# Substitutions in a minibinder against TatB

Our target was the preprotein translocase subunit TatB, from Candidatus Portnoybacteria.

Target sequence: MPKNHVDTRGLPCPEPVLRVMEKIRTADDLAEIVVLVDANREGPKENTKRTAAALGWQAKSISVEEEKEEEEYFKIVFEKIKPE

Starting binder: QIYTVESISLEKKEEILKIFSGNAEAIKLMVFMFDQLEKSKSPSIRKYIKEEIVVNIILYQSGEMNPDVDVVKRRILKAIKADQ

Folding the sequences together gives this model.
């Protein structure tokens, strides 16, 4: 898994939020963070977006991804909110 | 990340505690976090505690979990110990 990725698929609440918070806390030198969340429910997508935004990271893009013969997931790319 | 927020005013603390009205465990946790924030002089620890406060508000408002006082307290105390 790339250093800037957080895979939260298959994790029960509140783990996706907690994993995103921990990644942001250790991402001092990262320009982007990529979060993978389940697409079979809306909670993880919205809650990780809210959490990242509160910690200074804005969702740059959200895409629906699919691996061969596996369930769809959201891929959310976060970037730091620029001051000013 | 908001660099201009140095402390939480009494009025703001009261506003935050109202969010958790009727949940004695959540109120105790928030009071603990306010107390640790006021005691801490380390900028990194103060930032860490502010993040815990915000994330716990988000989790509570979203219905994902009630704050687990022991887990959050241990996480904060561990961060303080690591900073010493």
């Amino acid at each position: 898994m790339p250093k800037n990725h957080v895979d939260t698929r298959g994790l029960p609440c509140p783990e996706p939020v907690l994993r995103v918070m921990e990644k942001i806390r250790t991402a001092d030198d990262l320009a982007e963070i990529v979060v993978l969340v389940d697409a079979n429910r809306e909670g993880p997508k919205e809650n990780t977006k809210r959490t990242a935004a509160a910690l200074g990271w804005q969702a740059k893009s959200i895409s629906v991804e699919e691996e061969k013969e596996e369930e769809e997931y959201f891929k959310i790319v976060f970037e730091k909110i620029k001051p000013e | 990340q908001i660099y201009t927020v140095e402390s939480i005013s009494l009025e703001k603390k009261e506003e935050i505690l109202k969010i958790f009205s009727g949940n004695a465990e959540a109120i105790k946790l928030m009071v603990f976090m306010f107390d640790q924030l006021e005691k801490s002089k380390s900028p990194s620890i103060r930032k860490y505690i502010k993040e815990e406060i915000v994330v716990n508000i988000i989790l509570y408002q979203s219905g994902e979990m009630n704050p687990d006082v022991d887990v959050v307290k241990r996480r904060i105390l561990k961060a303080i110990k690591a900073d010493q």

Every structure and outcome here was computed rather than measured.

## Tyrosine 48 to tryptophan, glutamine 61 to glutamate

Let's begin on the binder's third helix. Tyr48 lay against target Arg25 and hydrogen-bonded to it, while Gln61 hydrogen-bonded to target Arg50. For predicted binding, these substitutions were beneficial, and the mutant became the running best.

Trp48 kept the packing and backbone hydrogen bond but lost the side-chain bond. Glu61 formed a salt bridge with Arg50, and binder Ile58 reached target Thr51. Charge pairing plausibly helped, though neither substitution was tested alone.

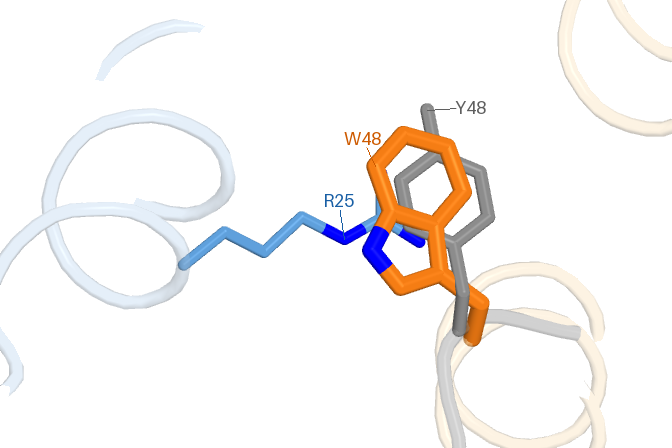
Tyrosine 48 to tryptophan beside target Arg25, with the old side chain gray, the new one orange and target residues blue. Only one of the repeated predictions is pictured each time, with dashes for its possible hydrogen bonds; a bond that most other predictions lack is treated as absent in the text.

## Lysine 28 to glutamate, tryptophan 48 to phenylalanine, asparagine 56 to leucine

Of these binder residues, only Trp48 steadily touched the target, at Arg25. The change seemed to help predicted binding, and all three substitutions were carried forward.

Phe48 held Arg25 as tryptophan had, suggesting that a smaller ring sufficed. Glu28 and Leu56 made no lasting contact, and some packing elsewhere disappeared, so the contacts left the gain unexplained.

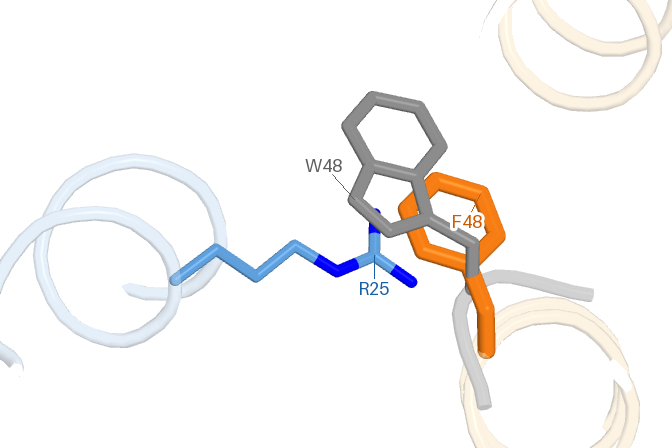
Tryptophan 48 to phenylalanine beside target Arg25.

## Glutamate 51 to valine, leucine 59 to glutamate

Binder Glu51 paired with target Arg25 and touched target Leu55, while binder Leu59 rested on target Pro14 and Val17. Compared with the running best, this mutant produced far looser predicted binding and was dropped.

No reliable bound arrangement emerged. Removing a salt bridge and putting a charge against a nonpolar patch could both have contributed.

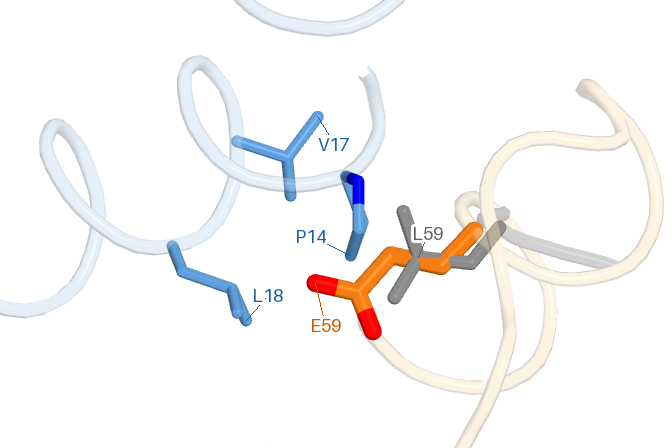
Leucine 59 to glutamate, overlaid on the earlier design's pose, with target Pro14, Val17 and Leu18.

## Valine 55 to leucine, glutamate 64 to tyrosine

Binder Val55 sat against target Met21, and binder Glu64 touched target Cys13 and hydrogen-bonded to target Asn47. With these substitutions, predicted affinity fell sharply, and neither was kept.

The mutant could not be placed with confidence. Both side chains had grown, so crowding was one possible cause.

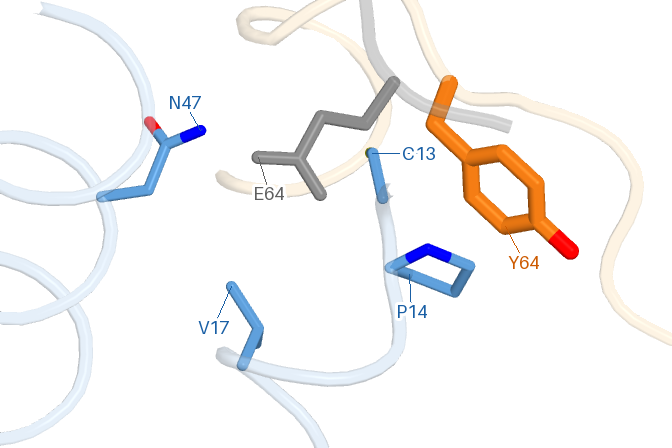
Glutamate 64 to tyrosine near target Cys13, Pro14, Val17 and Asn47.

## Glutamate 52 to proline, valine 55 to threonine

Both original residues touched target Met21, and Glu52 also formed a salt bridge with target Arg25. The modelled outcome was a greatly destabilized complex, so the running best stood.

The binder's placement became uncertain. Remember that proline tends to disrupt helices; here it also removed a charge, while threonine brought a hydroxyl to a greasy contact. Either could have hurt.

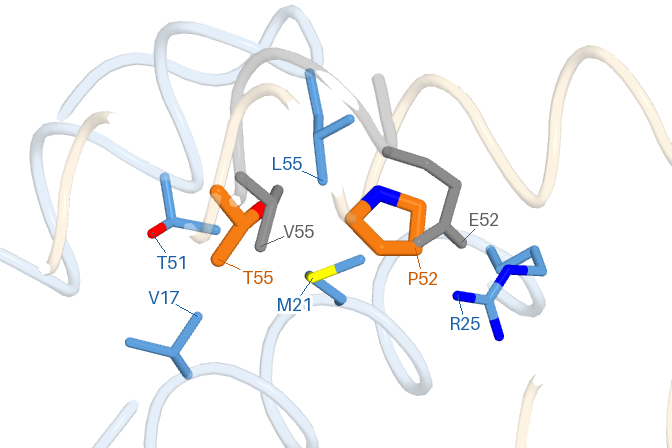
Valine 55 to threonine and glutamate 52 to proline, with target residues including Met21 and Arg25.

## Glutamate 61 to glutamine, glutamate 64 to aspartate, methionine 65 to lysine

Binder Glu61 paired with target Arg50. In the following loop, Glu64 touched target Cys13 and Asn47, and Met65 grazed target Cys13 and Pro14. For predicted binding, the combination was strongly detrimental, and it was discarded.

Gln61 made a hydrogen bond in place of the salt bridge. The shorter Asp64 still bonded to Asn47 but no longer packed against it, and Lys65 remained peripheral. Lost charge pairing and thinner packing were both plausible causes.

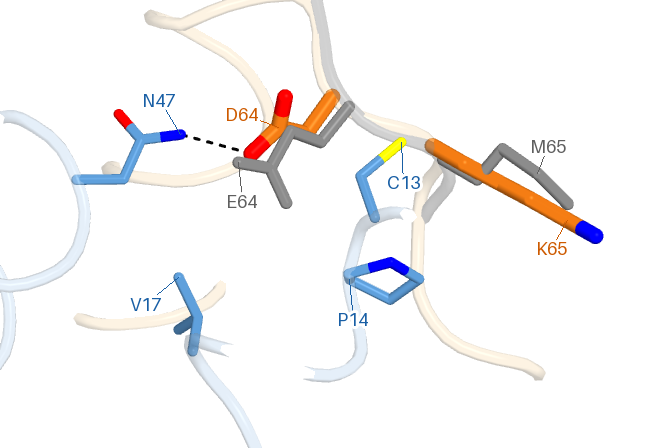
Glutamate 64 to aspartate and methionine 65 to lysine near target Cys13, Pro14, Val17 and Asn47.

## Isoleucine 27 to tyrosine

Now consider the binder's second helix, where Ile27 had no stable contact with the target. This change seemed to help predicted binding greatly, and the mutant became the running best.

Tyr27 made no steady contact either. But look near the binder's N-terminus: Thr4 now touched target Ala54, while Val5 formed a backbone-to-backbone hydrogen bond with Ala54 and leaned on target Leu55. Although binder Glu51 left Leu55 and binder Ser62 lost its bond to target Asn47, the tyrosine may have helped indirectly by repositioning the N-terminal loop.

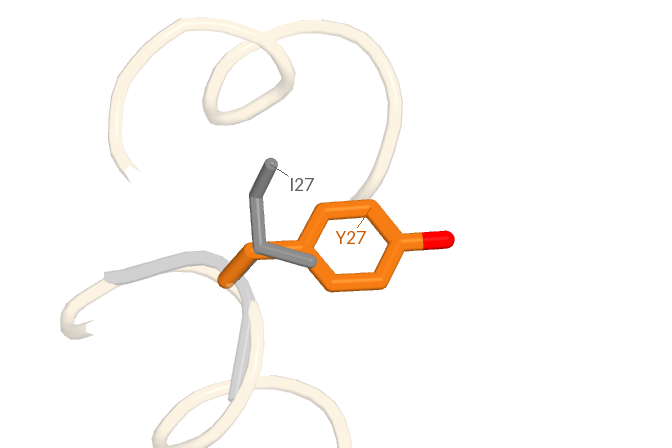
Isoleucine 27 to tyrosine, with no target residue near enough to draw.

## Valine 5 to alanine, glutamate 6 to serine, phenylalanine 48 to tyrosine

In the binder, Val5 held target Ala54 and Leu55, Glu6 had no steady partner, and Phe48 lay against target Arg25. Compared with the running best, this mutant produced much looser modelled binding and was set aside.

Tyr48 added a hydrogen bond to Arg25, yet binder Thr4 and Ala5 let go of the target, and the third helix lost some packing. Those losses may have outweighed the new bond.

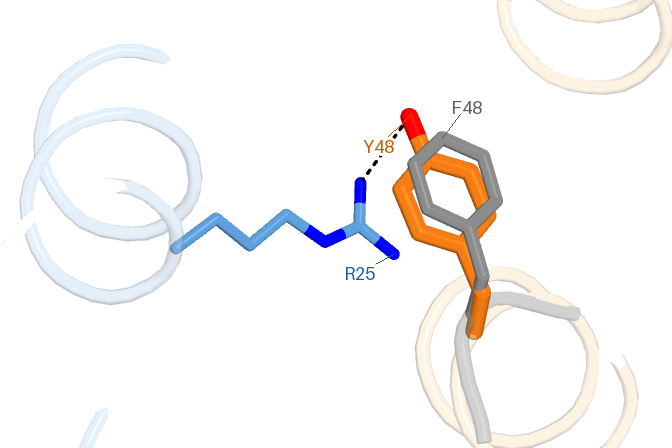
Phenylalanine 48 to tyrosine beside target Arg25.

## Valine 5 to alanine, phenylalanine 48 to tyrosine

This mutant left binder Glu6 alone, replacing only the valine on target Ala54 and Leu55 and the ring on target Arg25. With this pair, computed affinity fell steeply, and the running best remained.

Tyr48 retained phenylalanine's contacts, but binder Thr4 and Ala5 again disengaged. Evidently, the serine was not needed for a large loss.

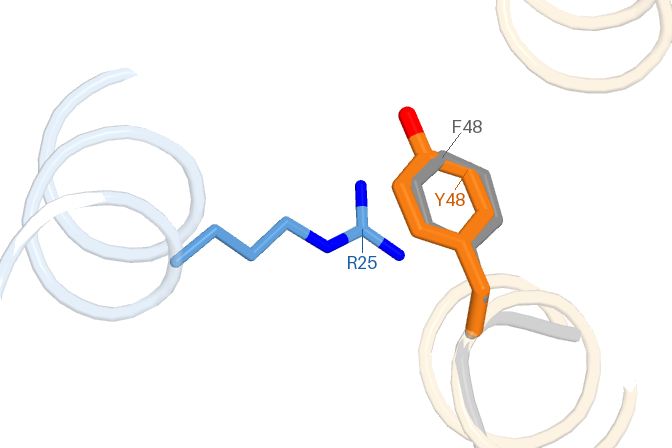
Phenylalanine 48 to tyrosine in the double mutant, with target Arg25.

## Leucine 59 to histidine

Binder Leu59 covered target Pro14 and Val17. The predicted outcome was a severely destabilized complex, so leucine stayed.

No convincing pose was found. Histidine, like the earlier glutamate, brought polar atoms to a hydrocarbon surface that probably suited leucine better.

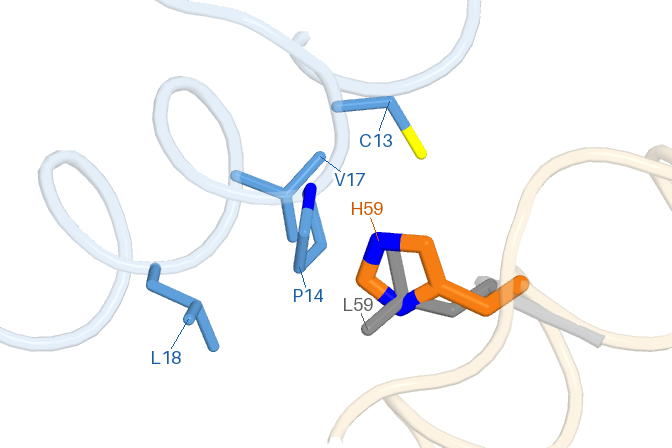
Leucine 59 to histidine near target Cys13, Pro14, Val17 and Leu18.

## Glutamate 52 to glutamine, glutamate 61 to aspartate, asparagine 66 to phenylalanine

In the binder, Glu52 touched target Met21 and paired with target Arg25, Glu61 paired with target Arg50, and Asn66 had no regular contact. For predicted binding, the set was highly detrimental and went no further.

Asp61 kept its salt bridge, and Phe66 found no partner. Gln52 retained only Met21, and binder Phe48 lost its backbone bond to Arg25. A poorer hold on that arginine was a likely contributor.

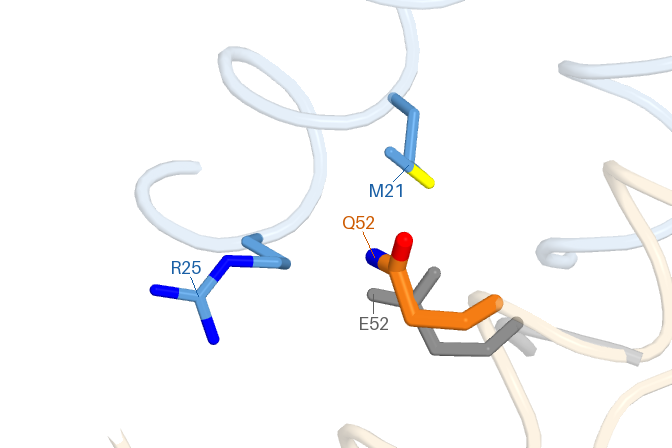
Glutamate 52 to glutamine beside target Met21 and Arg25.

## Glutamate 6 to aspartate, lysine 47 to glycine, glutamate 51 to leucine

Among these binder residues, only Glu51 consistently engaged the target, through packing and a salt bridge with Arg25. The change seemed to hurt predicted binding badly and was rejected.

There was no trustworthy pose to inspect. Leucine could not supply the salt bridge, and glycine may have loosened the helix.

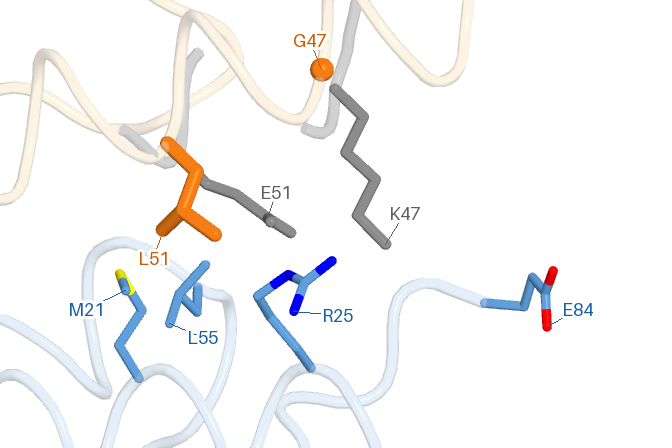
Glutamate 51 to leucine and lysine 47 to glycine, with target Met21, Arg25, Leu55 and Glu84.

## Isoleucine 58 to arginine

Binder Ile58 nestled against target Arg50 and Thr51. Compared with the running best, arginine produced far looser predicted binding and was not retained.

The binder found no dependable position, perhaps because a long, positive side chain crowded or repelled Arg50.

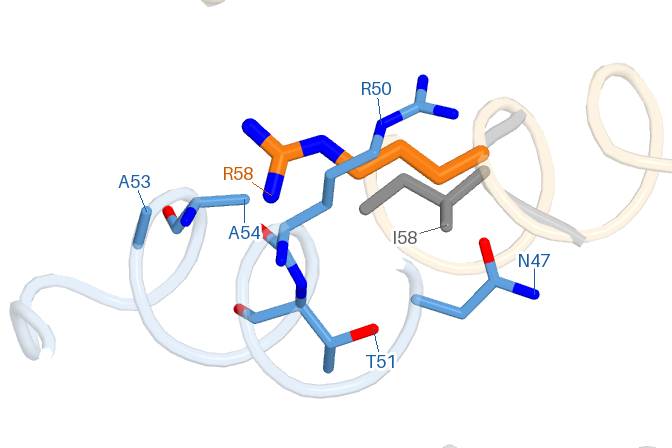
Isoleucine 58 to arginine, overlaid on the earlier design's pose, with target residues including Arg50 and Thr51.

## Isoleucine 58 to glutamine

What about a neutral replacement at the same contact with target Arg50 and Thr51? With glutamine, expected affinity fell sharply, so isoleucine stayed.

Gln58 touched Arg50 and hydrogen-bonded to its backbone, but lost Thr51, while binder Thr4 and Val5 detached. Together, the two replacements suggested a need for compact, nonpolar packing.

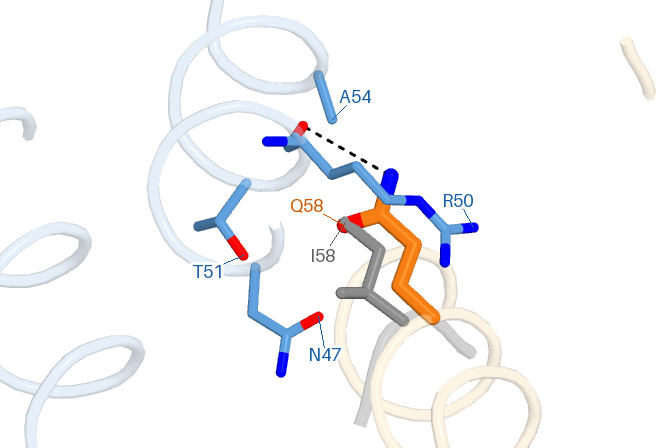
Isoleucine 58 to glutamine near target Asn47, Arg50, Thr51 and Ala54.

## Glutamate 61 to lysine

This substitution reversed the binder charge that paired with target Arg50. The computed outcome was a much less stable complex, and glutamate was kept.

Lys61 had no steady contact, and binder Thr4 and Val5 lost theirs. Repulsion had probably replaced attraction at Arg50.

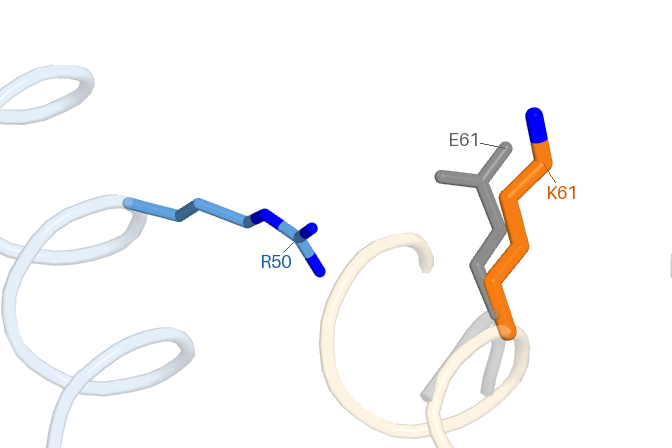
Glutamate 61 to lysine beside target Arg50.

## Glutamate 61 to arginine

Here arginine replaced the same salt-bridge partner of target Arg50. For modelled binding, it was strongly detrimental, leaving the running best unchanged.

The same contacts disappeared as with lysine, supporting the inference that this position favored negative charge.

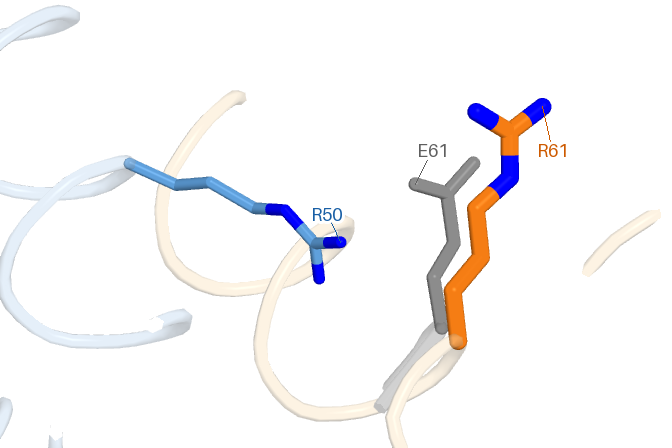
Glutamate 61 to arginine beside target Arg50.

## Valine 5 to alanine

Recall that binder Val5 bonded to the backbone of target Ala54 and touched target Leu55. By itself, this change seemed to hurt predicted binding greatly, and valine stayed.

Binder Ala5 and Thr4 both disengaged, so valine's packing probably held the backbone in bonding position. This substitution could have accounted for the earlier losses involving it, leaving the effect of phenylalanine 48 to tyrosine unresolved.

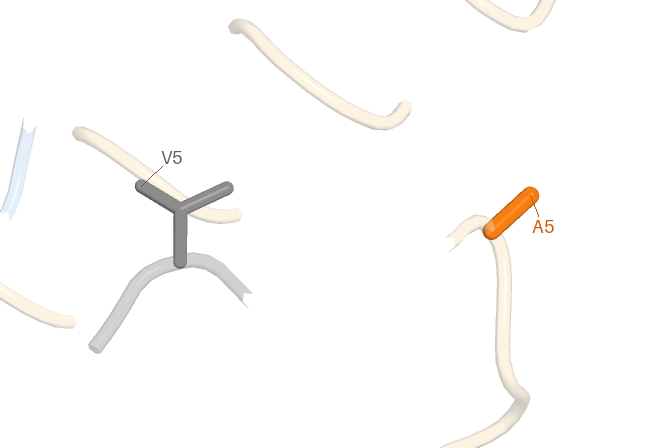
Valine 5 to alanine, with the old binder overlaid on the new pose and no target residue near enough to draw.

## Tyrosine 3 to leucine

Binder Tyr3 only brushed target Ala54. Compared with the running best, leucine produced much looser predicted binding and was dropped.

Leu3 settled on target Leu55, while binder Thr4 and Val5 lost their contacts. The new side chain may have displaced Val5.

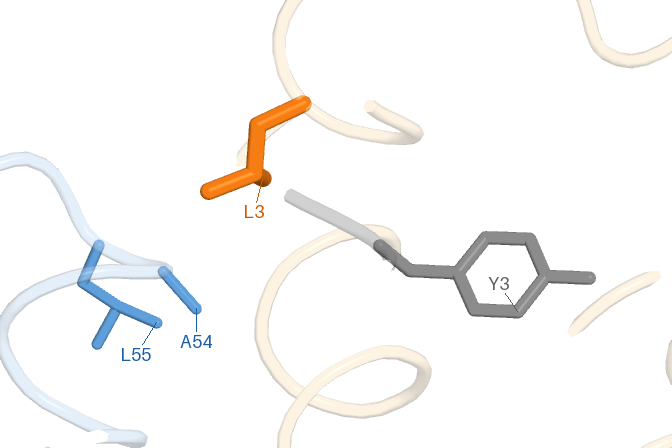
Tyrosine 3 to leucine near target Ala54 and Leu55, with the old binder overlaid on the new pose.

## Glutamate 51 to glycine

Binder Glu51 lay against target Arg25 in a salt bridge. With glycine, predicted affinity fell steeply, and the mutant was discarded.

Gly51 merely skimmed target Met21, Arg25 and Leu55. Binder Tyr3 moved onto Leu55 as Thr4 and Val5 came away. The missing salt bridge and a more flexible helix were both plausible causes.

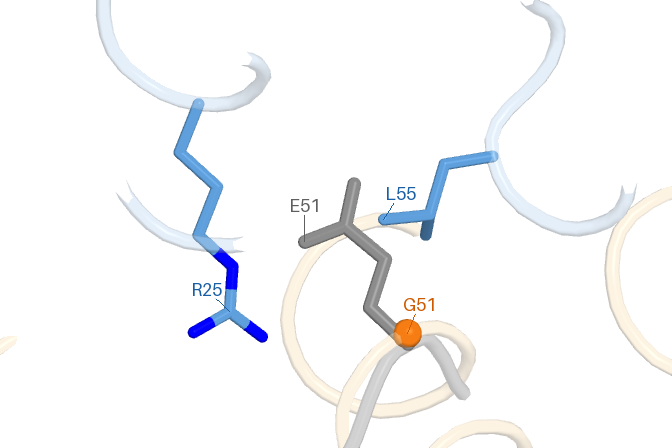
Glutamate 51 to glycine near target Arg25 and Leu55.

## The substitutions carried forward

The overall best combined isoleucine 27 to tyrosine, lysine 28 to glutamate, tyrosine 48 to phenylalanine, asparagine 56 to leucine and glutamine 61 to glutamate. It was predicted to bind far better than the starting design, with a confidently modelled interface.

Final binder: QIYTVESISLEKKEEILKIFSGNAEAYELMVFMFDQLEKSKSPSIRKFIKEEIVVLIILYESGEMNPDVDVVKRRILKAIKADQ

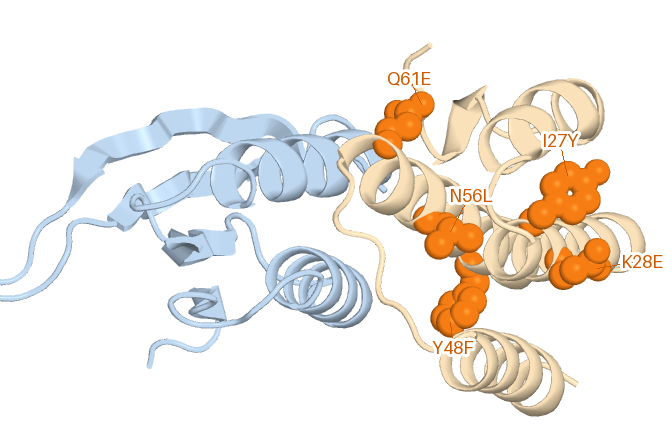
The whole final complex, with the target pale blue, the binder pale orange and side chains that differ from the start as orange spheres.

So what did this target want? The predictions favored acidic binder residues facing its arginines: Glu51 and Glu52 at target Arg25, and Glu61 at target Arg50. They also favored nonpolar packing along that binder helix, with an aromatic ring at position 48 on target Arg25, Val55 on target Met21, Ile58 on target Arg50 and Thr51, and Leu59 on target Pro14 and Val17.

In the binder's loops, they favored Glu64 at target Cys13 and Asn47, and Thr4 and Val5 along target Ala54 and Leu55, apparently supported indirectly by binder Tyr27. Binder positions 48, 52, 55 and 64 changed only alongside others, so those preferences were less certain.

The predictions argued against positive charge at binder position 61, polar side chains at 58 or 59, glycine or proline in the contact helix, and substitutions that dislodged the N-terminal loop, even when they added a contact of their own.